Side-chain swaps in a nanobody designed against a Verrucomicrobiae FHA domain protein

The target was an FHA domain-containing protein from a Verrucomicrobiae bacterium, or possibly one domain of it: MALLIYKDTGGRYFDFIVPSKPFTIGRSTMADVSIPDDERMSRVHCEIRREGGHYYIRDLDSKNGTWVNQERIKKSQIKFGDKIKVGHTILAFDS

The starting binder was a nanobody of 113 residues: QVQLVESGGGLVQPGRSLRLSCAASGYISSRAVMAWYRQAPGKQRELVASIFGPNILIYADSVKGRFTISRDNGKNTVYLQMNSLKPEDTAVYYCNVYRGKYWGQGTQVTVSS

Computed backbone of the complex, before any changes:
Amino acid sequence: MALLIYKDTGGRYFDFIVPSKPFTIGRSTMADVSIPDDERMSRVHCEIRREGGHYYIRDLDSKNGTWVNQERIKKSQIKFGDKIKVGHTILAFDS
Amino acid sequence: QVQLVESGGGLVQPGRSLRLSCAASGYISSRAVMAWYRQAPGKQRELVASIFGPNILIYADSVKGRFTISRDNGKNTVYLQMNSLKPEDTAVYYCNVYRGKYWGQGTQVTVSS
């Protein structure tokens, strides 16, 4: 079971389960995971999906890019331990 | 000990809007997960929307783009703005705090011509 984990600067963290179907992250309420206070995040910024037992992240033509381990990507496989940056938000991908 | 009271339910026509409120008595931590669930007759209770962390919002597929969860600055009241209501949104809506620890009594929403 895969998780996305957010940690604030105080060491507190929040997580949510990565669903089996494709889901989007963005600033808009049209995204499955919405972070409206992140002004550098696009309205529908990126998509995560599971294909063939692996997880992939895809940038949805975002203004500021989708970054995996500090590298800008268009589409990339993600593995447990990877860090995803969208806008100002950093999410750890883990199990 | 936290008590939750939902309000704002009712009978409305399809395409209309409702705003649900959930008022909490007692202390609610800034780290609390607040959520709305719903249960239609003969169905299991399902998550509608949740709010947590630095204003991270999660929506069920069936409501995204139509419903908005929010909370006031005092964090004692959570809201669900329900736009473009459909008959399939008919259910008892429950407020929840602390990932299932505290539940409200529910408020009925009926969407019917």
């Amino acid at each position: 079971m895969a998780l996305l984990i957010y940690k604030d600067t105080g060491g507190r963290y929040f997580d949510f389960i990565v669903p089996s179907k494709p889901f989007t992250i963005g600033r808009s309420t049209m995204a499955d995971v919405s972070i409206p206070d992140d002004e550098r995040m696009s309205r529908v910024h990126c998509e995560i999906r599971r294909e063939g037992g692996h997880y992939y992240i895809r940038d949805l033509d975002s203004k500021n890019g989708t970054w995996v381990n500090q590298e800008r990507i268009k589409k990339s496989q993600i593995k447990f331990g990877d860090k995803i940056k969208v806008g100002h938000t950093i999410l750890a991908f883990d199990s | 000990q936290v008590q939750l009271v939902e309000s704002g339910g009712g009978l409305v026509q399809p395409g209309r809007s409702l705003r649900l409120s959930c008022a909490a008595s007692g202390y609610i931590s800034s780290r609390a997960v607040m959520a709305w669930y719903r249960q239609a007759p003969g169905k299991q209770r399902e998550l509608v929307a949740s709010i947590f962390g630095p204003n991270i919002l999660i929506y069920a597929d069936s409501v995204k783009g139509r419903f908005t969860i929010s909370r006031d600055n005092g964090k004692n009241t959570v809201y669900l703005q329900m736009n473009s209501l459909k008959p399939e949104d008919t259910a008892v809506y429950y407020c929840n705090v602390y990932r299932g620890k505290y539940w409200g009594q529910g408020t009925q929403v009926t969407v019917s011509s």

The site combined an aromatic patch on the target's strands (Tyr6, Phe14 and Phe16) with a loop running from Thr29 to Asp37. The nanobody met it mainly through CDR2 and the adjoining framework, while CDR1 lay near target Arg12. Numbering is sequential along each chain and follows no antibody scheme. Nothing was measured at the bench, so all structures and effects on binding are computed predictions.

Round 1 made the swap L57I in CDR2, where Leu57 had rested against target Ser34 and Pro36 and shared a backbone hydrogen bond with Ser34. The variant was a better predicted binder and became the incumbent, the design on which further swaps were made. Ile57 kept the same contacts, while binder Ser30 gained a hydrogen bond to target Arg12 and binder Tyr59 settled against Ser34. A beta-branched side chain may have suited the extended backbone here.

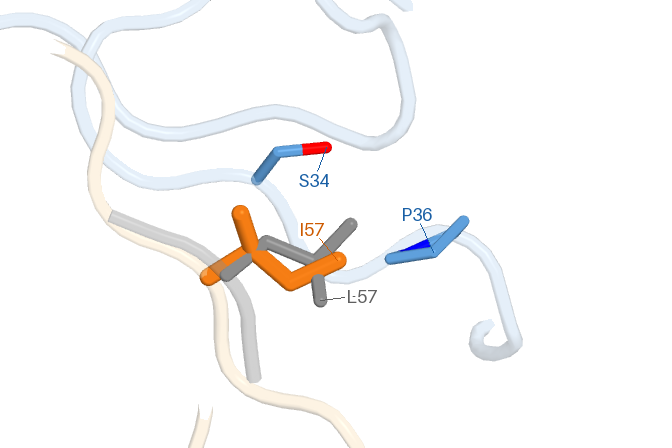
L57I beside target Ser34 and Pro36, with the old side chain gray, the new one orange and target residues blue. The close-ups each come from a single predicted structure, whose polar contacts are dashed; a bond that most other predictions lack is treated as absent in the text.

Round 2 paired S30D with R31G in CDR1. Ser30 had hydrogen-bonded to target Arg12, and Arg31 had only grazed Arg12 and Phe14. This gave a better predicted binder, and both swaps were kept. The new residues merely brushed Arg12 and Phe14, so direct contacts did not explain the gain. Removing a positive charge and adding a negative one near the target arginine plausibly helped, though neither swap was tested alone.

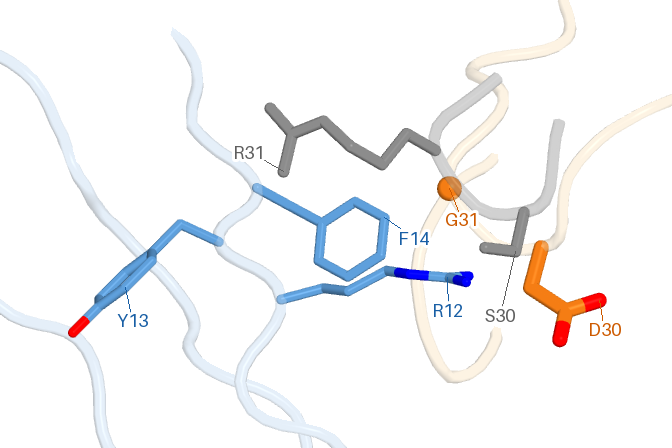
S30D and R31G near target Arg12, Tyr13 and Phe14.

Round 3 combined G31S and P54G. Gly31 had lain at the fringe of target Arg12 and Phe14, and Pro54 in CDR2 had leaned on target Tyr6. The result was a far poorer predicted binder, and the incumbent stayed. The variant could not be placed on the target with confidence. Trading rigid proline for flexible glycine may have loosened CDR2, although the serine could also have contributed.

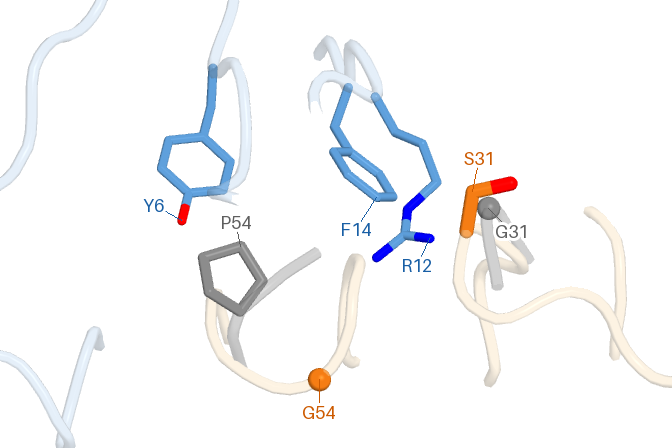
G31S and P54G with target Tyr6, Arg12 and Phe14.

Round 4 tried I57Y, replacing the isoleucine that lay against target Ser34 and Pro36 and paired with the Ser34 backbone. A far poorer predicted binder resulted, and it was set aside. With no reliable bound structure, there were no contacts to explain the loss. The larger ring may have been hard to accommodate with CDR2 as it then stood.

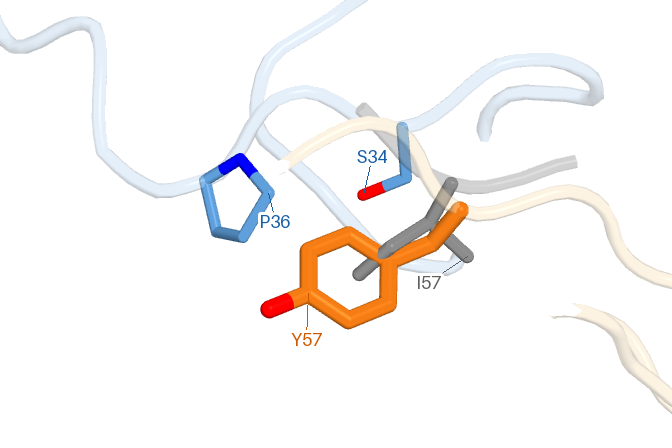
I57Y next to target Ser34 and Pro36.

Round 5 made F52P together with I57Y. Phe52 had packed against target Phe14 and Phe16, and Ile57 against Ser34 and Pro36. The pair made a far better predicted binder, which became the incumbent. Tyr57 preserved the isoleucine's contacts, and Pro52 touched just Phe16. Binder Gly53 and Pro54 gained hydrogen bonds from their backbone to target Tyr6, Pro54 shifted its packing from Tyr6 to Phe14, and binder Asn55 lost its hydrogen bond to target Asp37.

Only F52P separated this variant from that of round 4, which suggested that proline reshaped the loop into a form that fitted the aromatic patch and tolerated Tyr57. Whether the tyrosine added anything itself remained unknown.

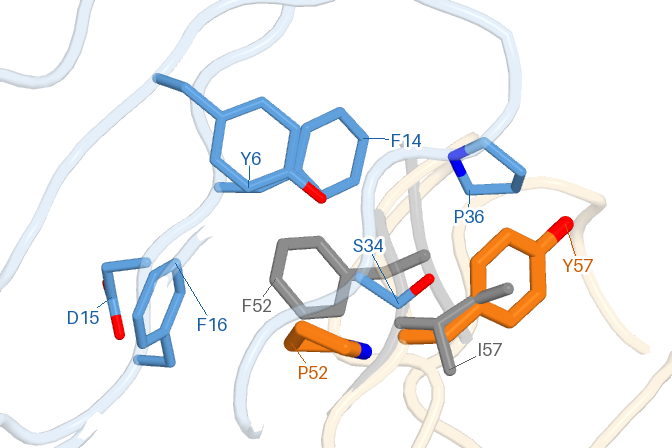
F52P and I57Y with target Tyr6, Phe14, Phe16, Ser34 and Pro36.

Round 6 introduced S29R and Y59R. Ser29 had scarcely reached target Arg12, whereas Tyr59 had lain against target Thr29 and Ser34 and paired with the backbone of Asp32. The variant was a much poorer predicted binder and was dropped. No dependable pose emerged. Losing the ring's packing and adding positive charge near Arg12 were both plausible causes.

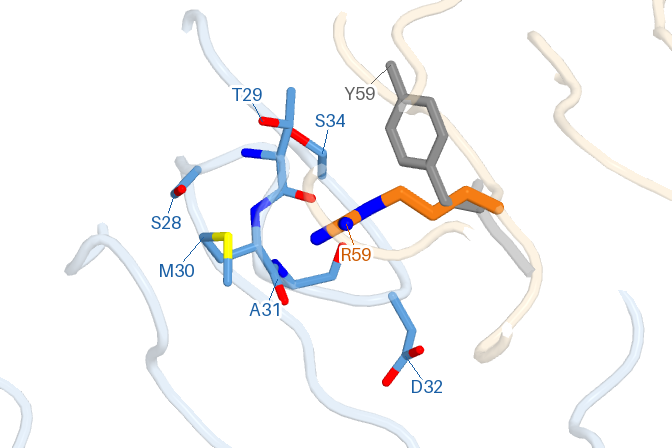
Y59R laid onto the earlier design's pose, near target Thr29, Asp32 and Ser34.

Round 7 joined G53A to R99D. The Gly53 backbone had bonded to target Tyr6, and Arg99 in CDR3 had held target Asp15 through a salt bridge and a hydrogen bond to its backbone. The incumbent stood, as this was a poorer predicted binder. Ala53 packed against target Phe14, the backbone bonds to Tyr6 vanished, and Asp99 found no lasting partner. The added methyl may have disturbed the turn, and an aspartate would be expected to repel Asp15.

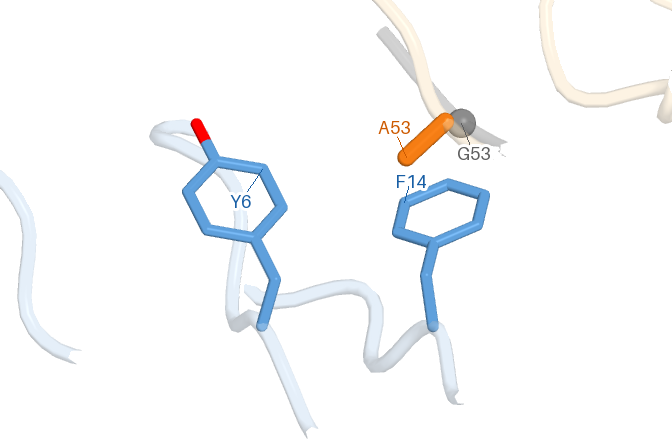
G53A beside target Tyr6 and Phe14.

Round 8 tested P54L. Pro54 had rested on target Phe14, with its backbone bonded to Tyr6. Leucine made the design a far poorer predicted binder and was not kept. It touched target Asp8 instead, and a salt bridge that the incumbent had by then formed between binder Asp30 and target Arg12 was lost. Proline's ring probably held a turn that leucine could not maintain.

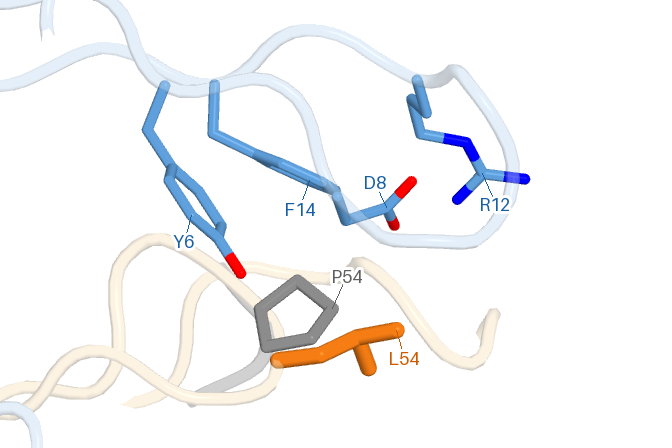
P54L among target Tyr6, Asp8, Arg12 and Phe14.

Round 9 made R99F, replacing the arginine that engaged both the side chain and the backbone of target Asp15. This was a poorer predicted binder, so arginine remained. Phe99 made no persistent contact with the target. As a lone swap, it pointed to the value of a charged hydrogen-bond donor opposite Asp15, a role a phenyl ring cannot fill.

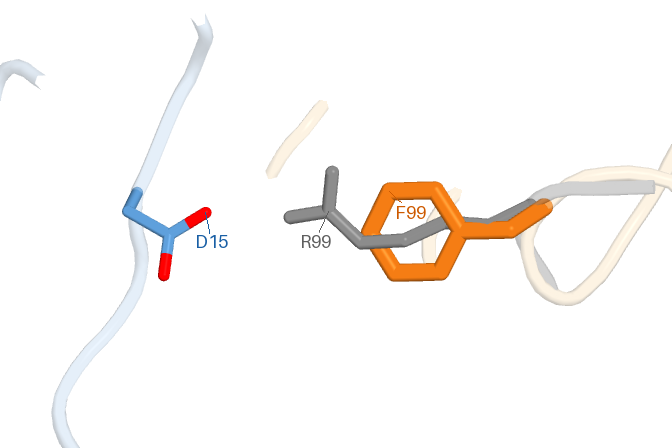
R99F opposite target Asp15.

Round 10 brought in G31Y and P52I. Gly31 had skimmed target Arg12 and Phe14, and Pro52 had sat on Phe16. The design came out a far poorer predicted binder and was discarded. Tyr31 packed against Arg12 and Phe14 and hydrogen-bonded to Arg12, Ile52 still reached Phe16, and binder Asn55 bonded to target Tyr6. However, binder Gly53 and Pro54 lost their backbone bonds to Tyr6, and that loop geometry apparently mattered more than the added contacts.

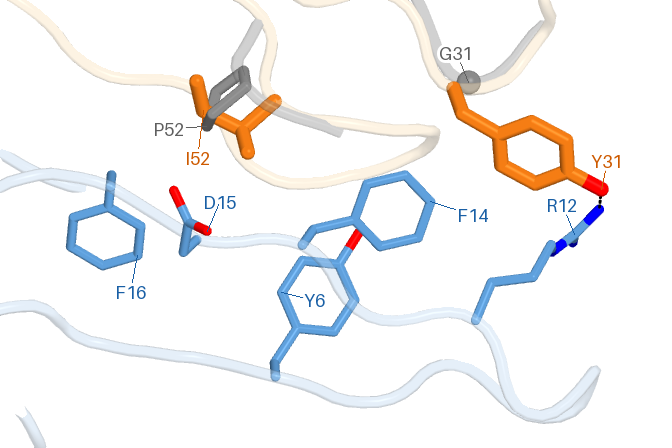
G31Y and P52I with target Tyr6, Arg12, Phe14 and Phe16.

Round 11 tried V33Y in CDR1, where the binder's Val33 had made no steady contact with the target. The swap yielded a better predicted binder, which took over as incumbent. Tyr33 had no steady contact either, so the interface did not explain the gain. The larger side chain may have braced the nanobody's own loops.

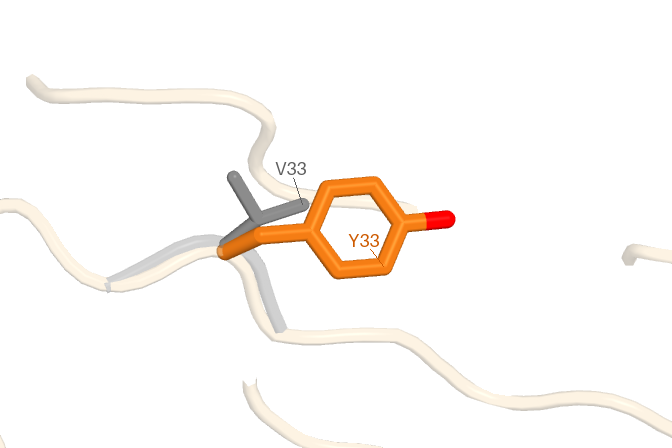
V33Y in the binder, with no target residue close enough to draw.

Round 12 made P54F at the proline that touched target Phe14 and bonded through its backbone to Tyr6. It was a far poorer predicted binder, leaving the incumbent in place. No trustworthy complex was obtained. An aromatic ring might seem suited to this patch, but it probably could not replace proline's compact shape and backbone restraint.

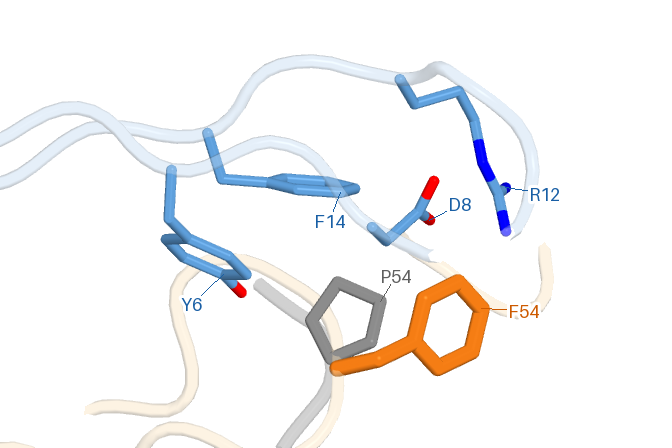
P54F near target Tyr6, Asp8, Arg12 and Phe14.

Round 13 coupled G31A with P54D. Gly31 had hardly touched target Arg12 and Phe14, while Pro54 had engaged Tyr6 and Phe14. Together they gave a much poorer predicted binder, and neither was retained. Ala31 packed against Arg12 and Phe14. Asp54 lay against target Asp8 and Thr9 and hydrogen-bonded to Thr9, but this put like charges side by side. That repulsion and the lost proline contacts likely outweighed the new bonds.

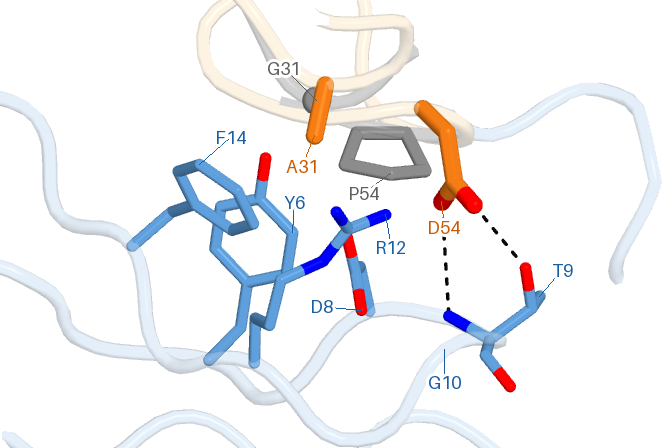
G31A and P54D with target Tyr6, Asp8, Thr9, Arg12 and Phe14.

Round 14 tested I56T. Ile56 had nestled among target Tyr6, Phe16 and Ile35. With threonine, the design was a far poorer predicted binder and was rejected. It had no convincing placement on the target. Threonine is also beta-branched but is smaller and polar, so the position appeared to need hydrophobic bulk to bridge the target's strands and loop.

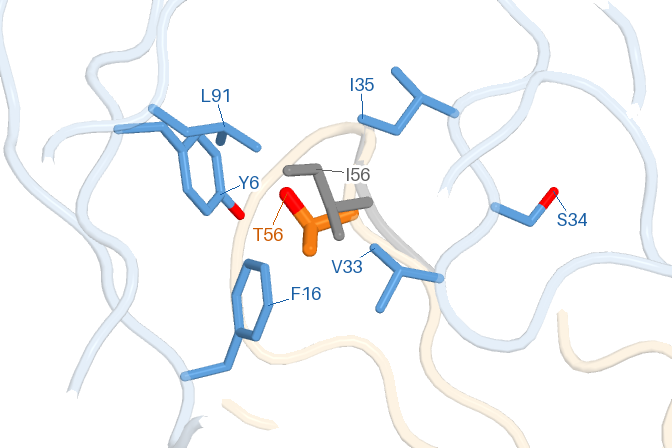
I56T laid onto the earlier design's pose, among target Tyr6, Phe16, Ile35 and Leu91.

Round 15 made P52R and I58M, changing residues that had both rested on target Phe16. The outcome was a far poorer predicted binder, and the incumbent was unchanged. The bound arrangement was too uncertain to read. A long, charged arginine probably suited neither the turn nor the phenyl ring, though the more flexible methionine may have shared the blame.

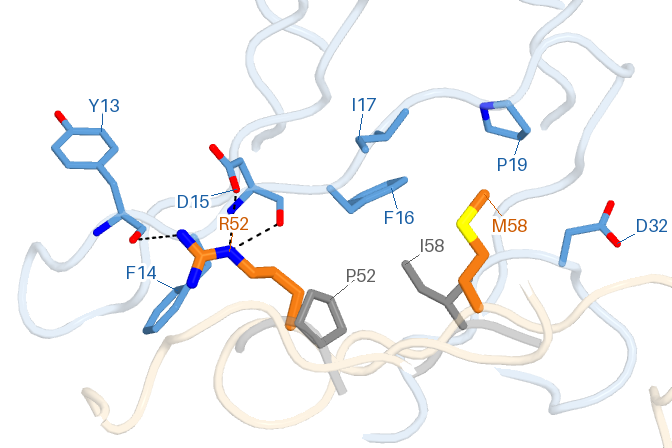
P52R and I58M around target Phe14, Asp15, Phe16 and Asp32.

Round 16 paired G53H with R99Y. Gly53 had bonded through its backbone to target Tyr6, and Arg99 had formed the salt bridge with Asp15. This variant was a far poorer predicted binder and went no further. His53 touched target Tyr6, Asp8 and Phe14 and hydrogen-bonded to Asp8, and binder Asn55 bonded to Tyr6, but binder Pro54 lost its hold on Tyr6 and Phe14. Tyr99 kept the bond to the Asp15 backbone without the salt bridge. A displaced turn and the missing charge pair may both have contributed.

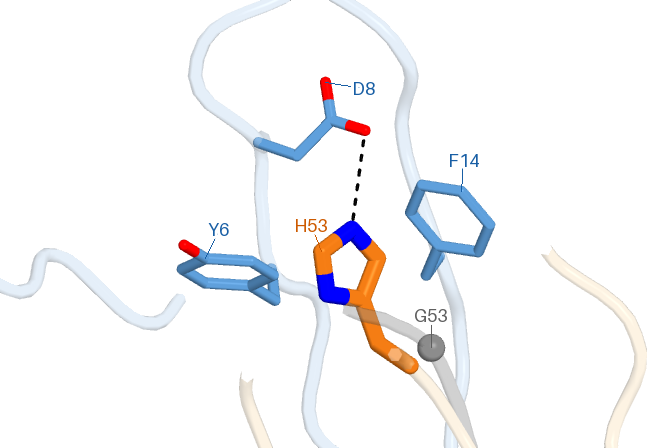
G53H beside target Tyr6, Asp8 and Phe14.

Round 17 tried P52Y at the proline lying against target Phe16. Tyrosine gave a far poorer predicted binder, and proline stayed. The variant could not be positioned reliably. This echoed round 4, which also had an aromatic residue at 52 alongside Tyr57, and supported the idea that Pro52 served chiefly to shape the loop.

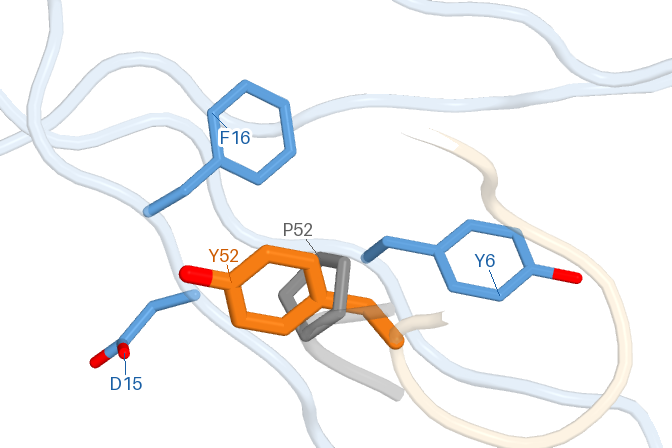
P52Y near target Tyr6, Asp15 and Phe16.

The best design overall was the incumbent from round 11, a far better predicted binder than the start, with a confidently modelled interface. It carried S30D, R31G, V33Y, F52P and L57Y: QVQLVESGGGLVQPGRSLRLSCAASGYISDGAYMAWYRQAPGKQRELVASIPGPNIYIYADSVKGRFTISRDNGKNTVYLQMNSLKPEDTAVYYCNVYRGKYWGQGTQVTVSS

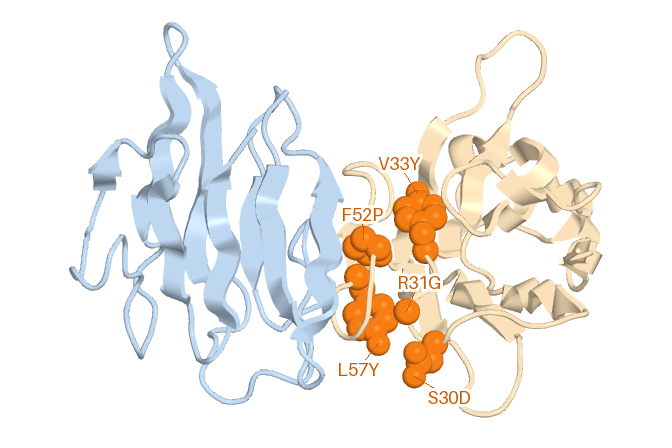
The whole final complex, with the target pale blue, the binder pale orange and side chains that differ from the start as orange spheres.

The predictions favored a compact CDR2 turn of Pro52, Gly53 and Pro54, with the prolines against target Phe16 and Phe14 and the backbone bonded to Tyr6. Hydrophobic Ile56 and Ile58 completed the cover of that patch. Binder Tyr57, Tyr59 and Gly65 held the target loop through backbone pairing, joined by a salt bridge from Lys64 to target Asp32, although Tyr57 was favored only alongside Pro52. At the edges, the preferred design matched charges, with Asp30 facing target Arg12 and Arg99 facing target Asp15, and it had glycine at 31 and tyrosine at 33. The predictions went against variants that enlarged or loosened the turn, made position 56 polar, put an acid beside target Asp8 or removed the positive charge at 99, even when new contacts appeared in exchange.